Walking a small binder across an MntR-family regulator

The surface covered by this binder is mostly helical. It has a greasy middle of leucine and isoleucine side chains with a tyrosine among them, and a more polar side where acidic residues, a histidine, a cysteine and a lysine are exposed. Short strand and loop segments complete it. The target is a transcriptional regulator of the MntR family from Lachnospiraceae, possibly a single domain of the full protein. MntR proteins are best known for controlling manganese uptake genes in bacteria. Every structure and every outcome described here was computed by a model, and none has been checked at the bench.

Target sequence: MDPARGPEFRRSGKKRMRRRRQKRKAGKRTAERKRGWEMKAYETHESEENYLESILMLSIDHRNVRAIDIANMLGFSKPSVSVALKRLREEGKVEVDERGFLSLTETGLKIAQSTYEKHLVLTDVLVALGVNAYTASQDACRIEHVLSPESFSKIKEYYHAHCKVEPKV

The binder is a minibinder of 81 residues, with three strands and two helices.

Starting binder sequence: MKPEELKRLAKRIARELGLEVPSVFFTYTAKGYLRLVIIARKPKKGIFVVTLEIPKPEKKSREELERLIEEAAERLKEKAE

Structure prediction before any mutation:
Amino acid sequence: MDPARGPEFRRSGKKRMRRRRQKRKAGKRTAERKRGWEMKAYETHESEENYLESILMLSIDHRNVRAIDIANMLGFSKPSVSVALKRLREEGKVEVDERGFLSLTETGLKIAQSTYEKHLVLTDVLVALGVNAYTASQDACRIEHVLSPESFSKIKEYYHAHCKVEPKV
Amino acid sequence: MKPEELKRLAKRIARELGLEVPSVFFTYTAKGYLRLVIIARKPKKGIFVVTLEIPKPEKKSREELERLIEEAAERLKEKAE
Repeated sequence: MDPARGPEFRRSGKKRMRRRRQKRKAGKRTAERKRGWEMKAYETHESEENYLESILMLSIDHRNVRAIDIANMLGFSKPSVSVALKRLREEGKVEVDERGFLSLTETGLKIAQSTYEKHLVLTDVLVALGVNAYTASQDACRIEHVLSPESFSKIKEYYHAHCKVEPKV
Repeated sequence: MKPEELKRLAKRIARELGLEVPSVFFTYTAKGYLRLVIIARKPKKGIFVVTLEIPKPEKKSREELERLIEEAAERLKEKAE
């Protein structure tokens, strides 16, 4: 594996790169000097909004929702999910019945539905702009937790005014 | 019928079926379909959601829209039972 590189790239670089000099790189991390984006991504993966929205979304399919379903959907470890759900229960946002099924309280639902609305609108905006559905959904997931209510309101208003209009003369 | 009227209608119909309906919201799909999301809550049983997508909502009569909402609310009631 070559070529251009690697390596290589690979190879072994690669590899070697990480383990011994890389420093990789050093430069590998041009973005290392601007680590802010990693903080946001980390917060998004563990934010309470992610958990609450996931419970709502899984409920759409009439499924009985369990902690493992959340872990699978979000790609988090079972222990991390367990800790987060315990905190959300203590905050009065999530309930667990005797069979282990999760549901949202009134407080949790307000947060979940707001986040879910952002997800739907942002996904559809991106698809309307030409982004494929999978990429649009993933990007919406990253954006929905950091977007201010004011900015979302304006995006939604603009989208609603323009998404129904066929090309005009 | 305006989307805000449709939201109120959806809440009313679902409540007449005996559901708590803390939220109804709408948006539009990228294809222009009206997406109506009805969220019901039943104490000790949880949250139940139905989504209704209506193509060309401006071309449907009030009676047709009411029928579509009634069907969605019945599905929501069945989930909650």

In the starting model, the binder's first strand did much of the work. Phe25 lay against the target's Tyr116, Glu117 and Leu120, Phe26 against His160, and Tyr28 against His160, Cys163 and Lys164. The backbones of Tyr28, Thr29 and Ala30 hydrogen-bonded to Tyr159. On the second strand, Arg35 formed a salt bridge with Asp124 and Ile39 sat against Leu56 and Leu109. On the third, Ile47 met Leu104 and Leu109, and Val49 met Ile60. From the second helix, the side chain of Lys79 hydrogen-bonded to the backbone of Ile60. This design was the first template.

The binder was changed by A30L and G46P. What followed for predicted binding was impairment, so the template stayed as it was. Ala30, in the loop after strand 1, had touched Val127 and Ala128 while its backbone bonded to Tyr159. Leu30 reached Asp124 and Tyr159 as well, but that backbone bond was gone. Gly46, at the start of strand 3, had only grazed Ser103, and Pro46 held nothing steadily. The whole pose shifted, and Ile47 and Lys79 lost their contacts. Proline's rigidity may have disturbed the strand, but the two changes were not separated.

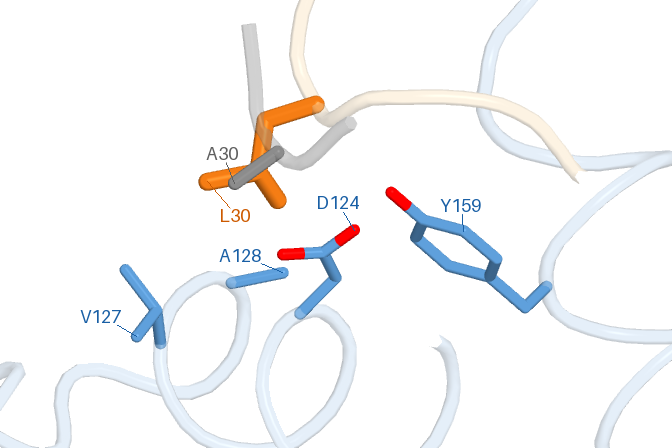
Close-up of A30L, with the old side chain in gray, the new one in orange and the target's Asp124, Val127, Ala128 and Tyr159 in blue. Dashes in these pictures mark polar contacts in a single prediction; the text goes by what most predictions agree on, which may be fewer bonds.

Introduced into the template, T51M produced a predicted gain in binding to the target. Thr51, on strand 3, had made no steady contact. Met51 lay against the target's Tyr116 and Leu120. A longer, greasier side chain probably suits this hydrophobic patch better than a short polar one, and here the change stood alone. T51M was carried forward into the template.

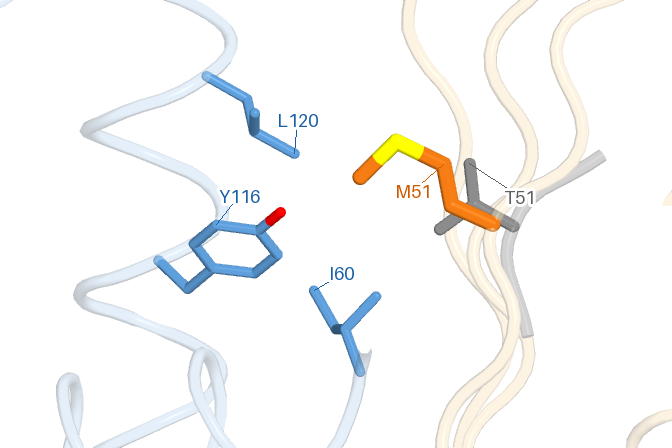
Close-up of T51M beside the target's Ile60, Tyr116 and Leu120.

Adding Y28G and F48M to the binder was predicted to make binding much weaker, and neither was kept. Tyr28, on strand 1, had covered His160 and Cys163 and bonded to Tyr159 through its backbone. Gly28 only brushed Asp124 and Tyr159. On strand 3, Met48 did gain contact with the target's His62, where Phe48 had only grazed Arg63. Elsewhere, Thr27 lost its hydrogen bond to His160 and Lys79 its bond to Ile60. The likeliest reason for the drop is that glycine has no side chain to replace the tyrosine ring, though F48M came with it.

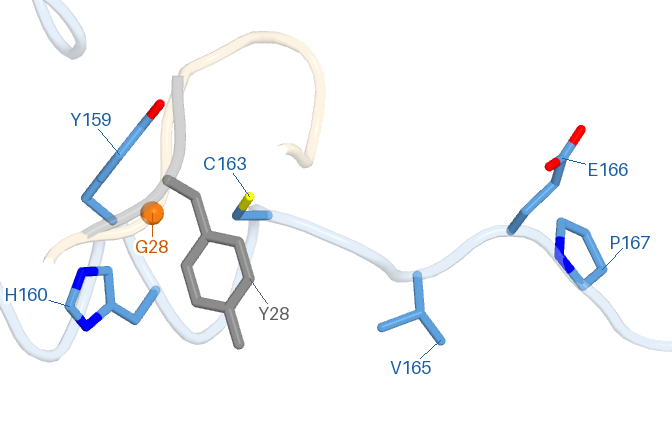
Close-up of Y28G near the target's Tyr159, His160, Cys163, Val165, Glu166 and Pro167.

The binder was changed by V37I, V49A and E70R. What followed for predicted binding was enhancement, and all three changes joined the template. Their own contacts barely moved: residue 37, on strand 2, still only grazed Leu120, residue 49, on strand 3, still touched Ile60, and residue 70, on helix 2, touched nothing before or after. The gains were in their neighbors. Met51 now reached Ile60, and the backbones of Ala30 and Ile47 bonded to Tyr159 and Ser103. The smaller Ala49 may have left Met51 more room, but the benefit cannot be assigned to any one of the three.

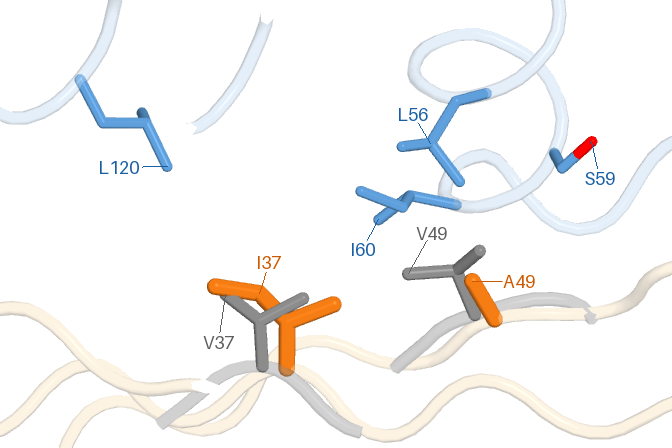
Close-up of V49A and V37I with the target's Leu56, Ser59, Ile60 and Leu120.

Introduced into the template, Y28H, I39L and I47T together produced a large predicted loss in binding to the target, and the template was unchanged. His28 only brushed Asp124, Tyr159 and His160, in place of tyrosine's firmer hold on His160 and Cys163 and its backbone bond. On strand 2, Leu39 kept Leu109 but lost Leu56. On strand 3, Thr47 traded its predecessor's contact with Leu104 and backbone bond to Ser103 for a hydrogen bond to the backbone of Leu104. Phe26 also let go of His160. Threonine is more polar than isoleucine and probably a poorer match for leucine, but three changes share this result.

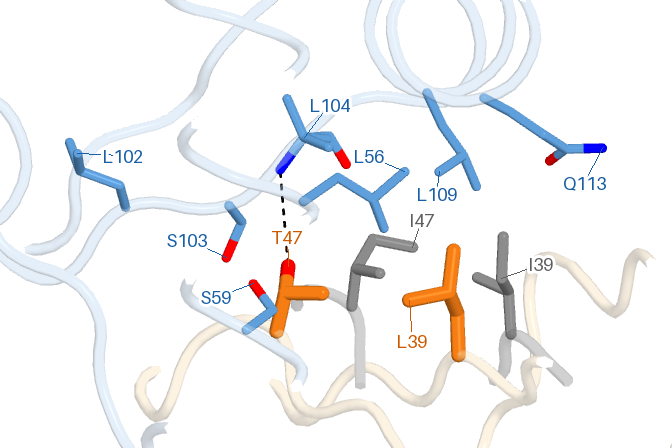
Close-up of I47T and I39L with the target's Leu56, Ser59, Leu102, Ser103, Leu104, Leu109 and Gln113.

Adding K2S and F26W to the binder was predicted to make binding tighter, and both changes entered the template. Residue 2, in the loop at the start of the chain, touched nothing either way. Phe26, on strand 1, had rested on the target's His160, and Trp26 did the same. Tryptophan offers a larger aromatic surface to that histidine, which may account for the gain, although F26W was not tried without K2S. Ala30 also picked up contact with Asp124.

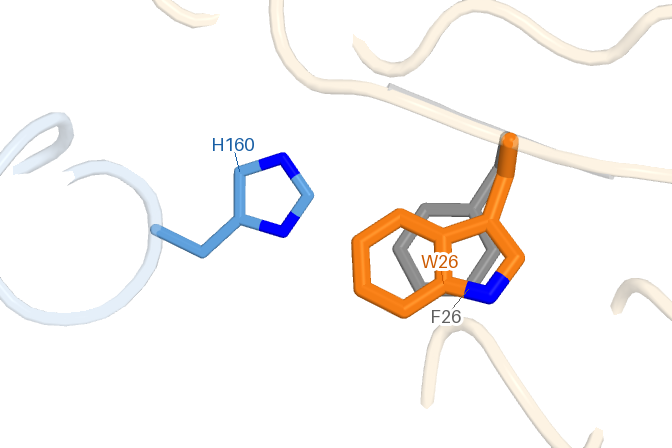
Close-up of F26W against the target's His160.

The binder was changed by T29V and I39A. What followed for predicted binding was severe impairment, and the template stood. Thr29, on strand 1, had bonded to Tyr159 through its backbone, and Val29 merely grazed that residue and Asp124. Ala39 kept Leu109 but no longer met Leu56. Around them, Tyr28 lost its backbone bond to Tyr159 and Ala30 its contacts with Asp124 and Val127, while Ile47 gained Leu109. Alanine is probably too small to fill isoleucine's place, but the loosened strand 1 may matter as much.

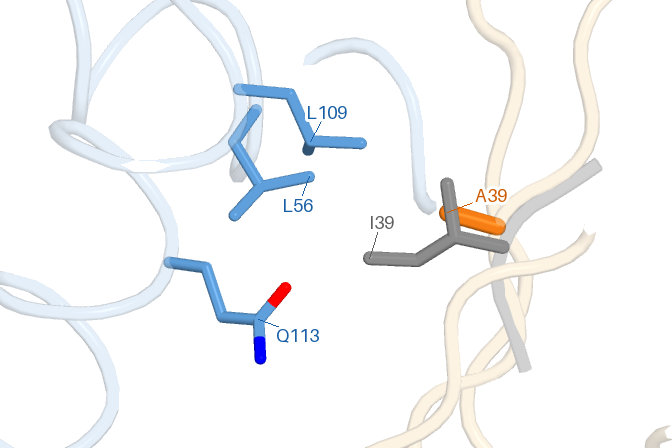
Close-up of I39A with the target's Leu56, Leu109 and Gln113.

Introduced into the template, L6I and K31E produced no net predicted change in binding to the target, and they were not adopted. Residue 6, on helix 1, faced away from the target in both forms. Lys31, in the loop after strand 1, had only skimmed Pro167, and Glu31 made no steady contact. With so little contact to lose, even a reversal of charge seems to have cost nothing.

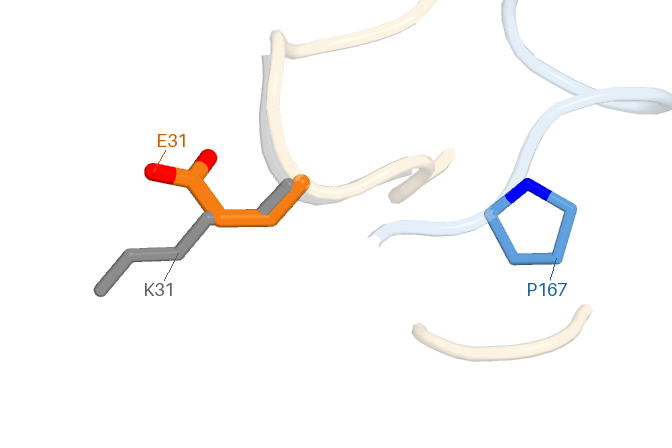
Close-up of K31E near the target's Pro167.

Adding I37L to the binder was predicted to make binding weaker, so isoleucine stayed. In the current template, Ile37 lay against Tyr116. Leu37 kept that contact and added Ile60. Nearby, Phe25 exchanged Tyr116 for Leu120, Ala30 lost Asp124, Thr27 gained a hydrogen bond to His160, and Ile39 gained Gln113. The two side chains are equally greasy and differ only in where they branch, and this mixed set of contacts does not clearly explain the loss.

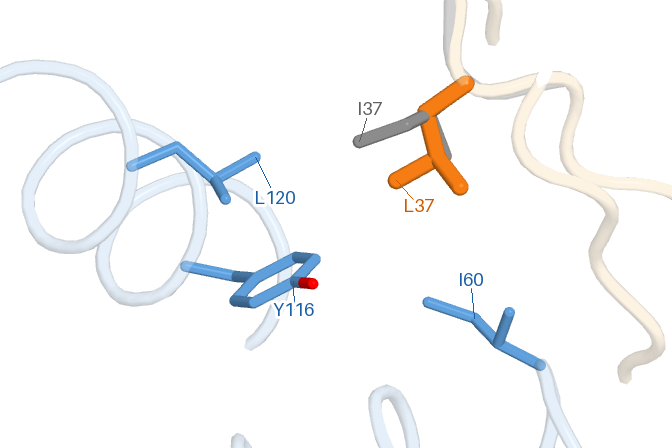
Close-up of I37L with the target's Ile60, Tyr116 and Leu120.

The binder was changed by L6I and K44G. What followed for predicted binding was no net effect, and the template was kept. Neither helix 1 residue 6 nor residue 44, in the loop between strands 2 and 3, touched the target before or after, which fits the flat result.

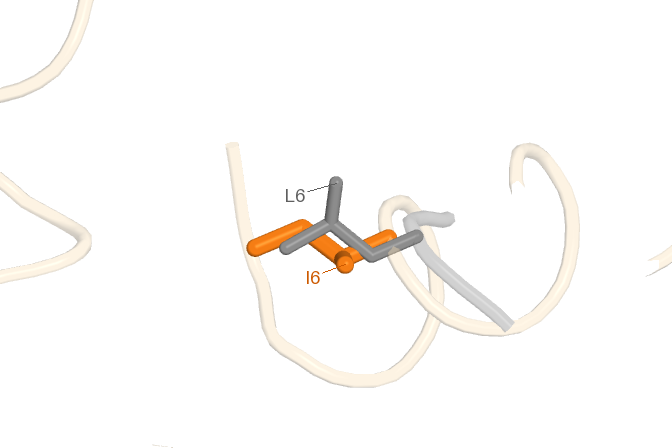
Close-up of L6I, where no target residue lies close enough to be drawn.

Introduced into the template, R8E and K56R produced no net predicted change in binding to the target, and neither was taken up. Residue 8 is on helix 1 and residue 56 in the loop before helix 2. Both stayed clear of the target, so reversing the charge at one and preserving it at the other made little difference.

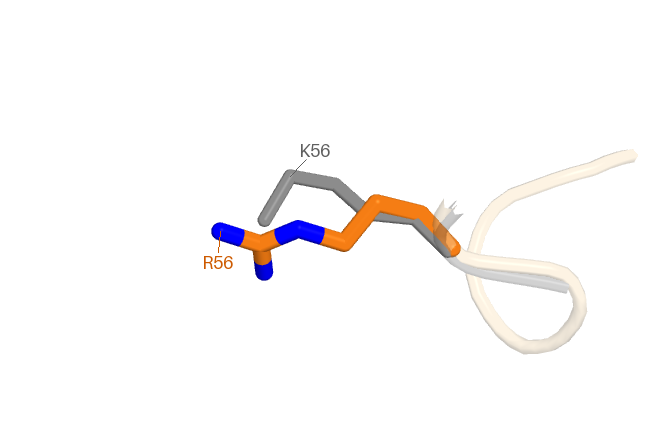
Close-up of K56R, with no target residue near enough to be drawn.

Adding V50I and L68M to the binder was predicted to make binding no different, and the template was retained. Residue 50, on strand 3, and residue 68, on helix 2, had no steady contact in either form. Ala30 did lose its contact with Ala128, evidently without a noticeable penalty.

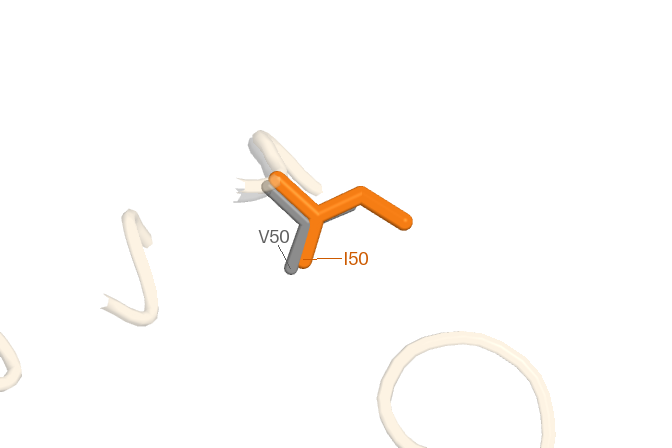
Close-up of V50I, which has no target residue within drawing distance.

The binder was changed by A30Y and K79M. What followed for predicted binding was no net effect, so neither change was kept. Tyr30 held the same neighbors as Ala30, namely Asp124, Val127 and Ala128, and kept the backbone bond to Tyr159. Lys79 had hydrogen-bonded to the backbones of Ser59 and Ile60. Met79 instead touched Asp61 and His62, with a backbone bond to Arg63. Ile39 lost Leu56 here too, yet the prediction held level, so losing that contact is not always costly.

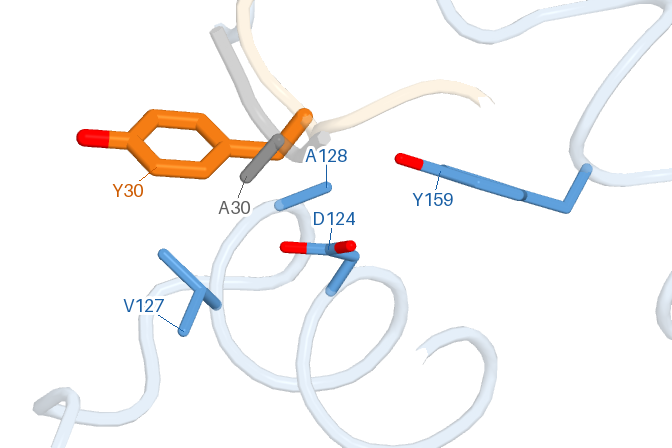
Close-up of A30Y with the target's Asp124, Val127, Ala128 and Tyr159.

Introduced into the template, T27A and I39L produced a large predicted loss in binding to the target, and both were dropped. Thr27, on strand 1, had touched Val121, and Ala27 touched Leu120 instead. Leu39 again kept Leu109 and lost Leu56. Tyr28 lost its backbone bond to Tyr159 and its contact with Cys163, and Phe25 lost Glu117, while Trp26 gained Lys156. The weakened hold of strand 1 probably contributed, but the pair cannot be untangled.

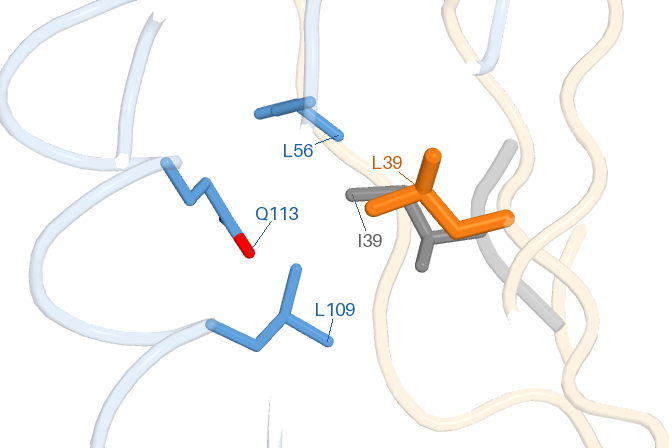
Close-up of I39L with the target's Leu56, Leu109 and Gln113.

Adding T27S, A49L and E78V to the binder was predicted to make binding weaker, and the template was left alone. Ser27 only grazed its surroundings, Val121 included. Leu49 met Leu56 and Ile60 where Ala49 had met Ser59 and Ile60. Val78, on helix 2, lost a slight touch on Arg63. Met51 lost Ile60, and Ile47 lost its backbone bond to Ser103. The bulkier Leu49 may have crowded Met51, though three changes were made at once.

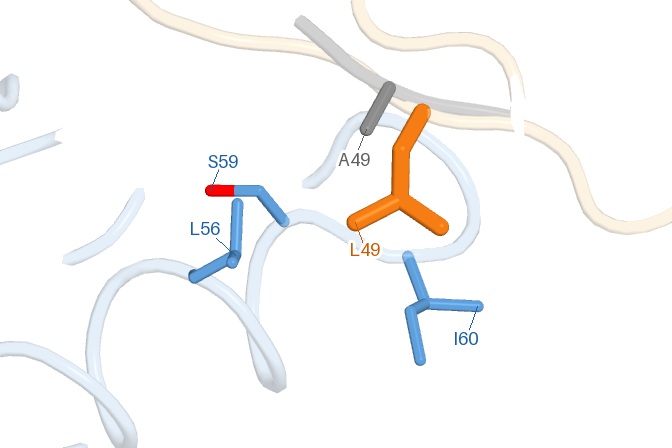
Close-up of A49L with the target's Leu56, Ser59 and Ile60.

The binder was changed by E58H. What followed for predicted binding was no net effect, and Glu58 remained. This loop residue had made no steady contact, whereas His58 rested on the target's Glu166 and Pro167. Losing a negative charge beside Glu166 might have been expected to help, but the new contact brought no predicted benefit.

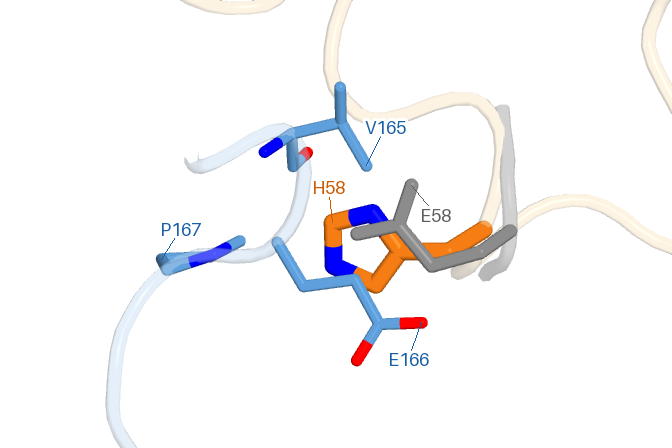
Close-up of E58H, the old binder laid onto the new pose, with the target's Val165, Glu166 and Pro167.

Introduced into the template, E78D and E81Q produced no net predicted change in binding to the target, and the template kept both glutamates. Asp78 grazed Arg63 just as Glu78 had. Gln81, near the end of the chain, gained a backbone hydrogen bond to Arg63 but gave up its negative charge beside that arginine, which may be why little changed.

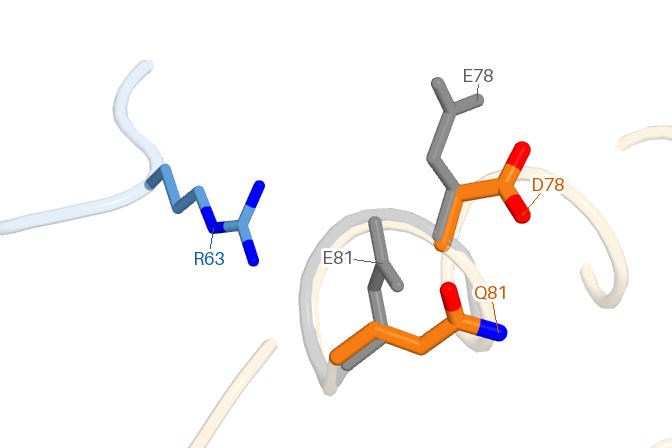
Close-up of E78D and E81Q beside the target's Arg63.

The best design was therefore the template built from T51M, then V37I, V49A and E70R, then K2S and F26W. It was predicted to bind far better than the starting binder, and the model was confident of its interface.

Final binder sequence: MSPEELKRLAKRIARELGLEVPSVFWTYTAKGYLRLIIIARKPKKGIFAVMLEIPKPEKKSREELERLIREAAERLKEKAE

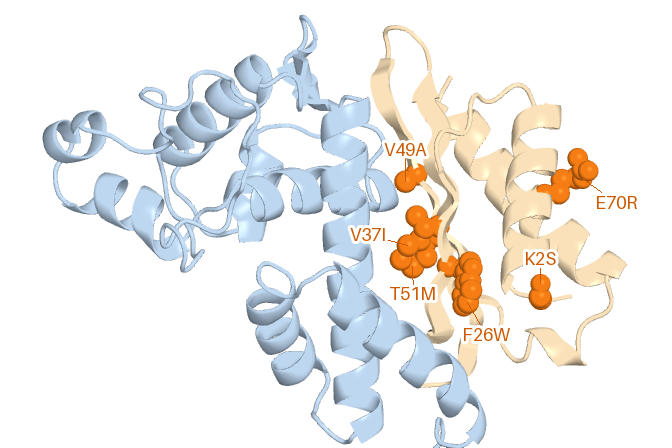
The whole final complex, with the target in pale blue, the binder in pale orange and the side chains that differ from the start as orange spheres.

What the predictions favor for this target is a greasy center held beside a well-anchored first strand. Facing Leu56, Ile60, Leu104, Leu109, Tyr116 and Leu120, the binder wants hydrophobic side chains at positions 25, 37, 39, 47 and 51. Methionine at 51 has the clearest support, since it was tested alone. Isoleucine is favored over leucine at 37, also from a single change. Isoleucine is the safer choice at 39, where leucine and alanine appeared only in losing combinations, and at 47, where threonine did too. Alanine at 49 belonged to a winning set and leucine to a losing one, which hints that a small residue fits there.

Along strand 1, position 28 seems to want tyrosine, for His160 and Cys163, and position 26 a large aromatic, also for His160. Threonine is the safer choice at 27 and 29, though every alternative came with other changes. Backbone bonds to Tyr159 recur in the better models and are worth protecting. Arg35, paired with Asp124, was never varied, so its value remains an inference from charge.

Position 30 accepted tyrosine alongside K79M, while leucine failed alongside a proline at 46, so a proline in that strand is best avoided. Positions that barely meet the target, such as 6, 8, 31, 44 and 56, tolerated change and offered little predicted gain. New contacts at the rim, as at 58 and 81, did not improve the prediction either.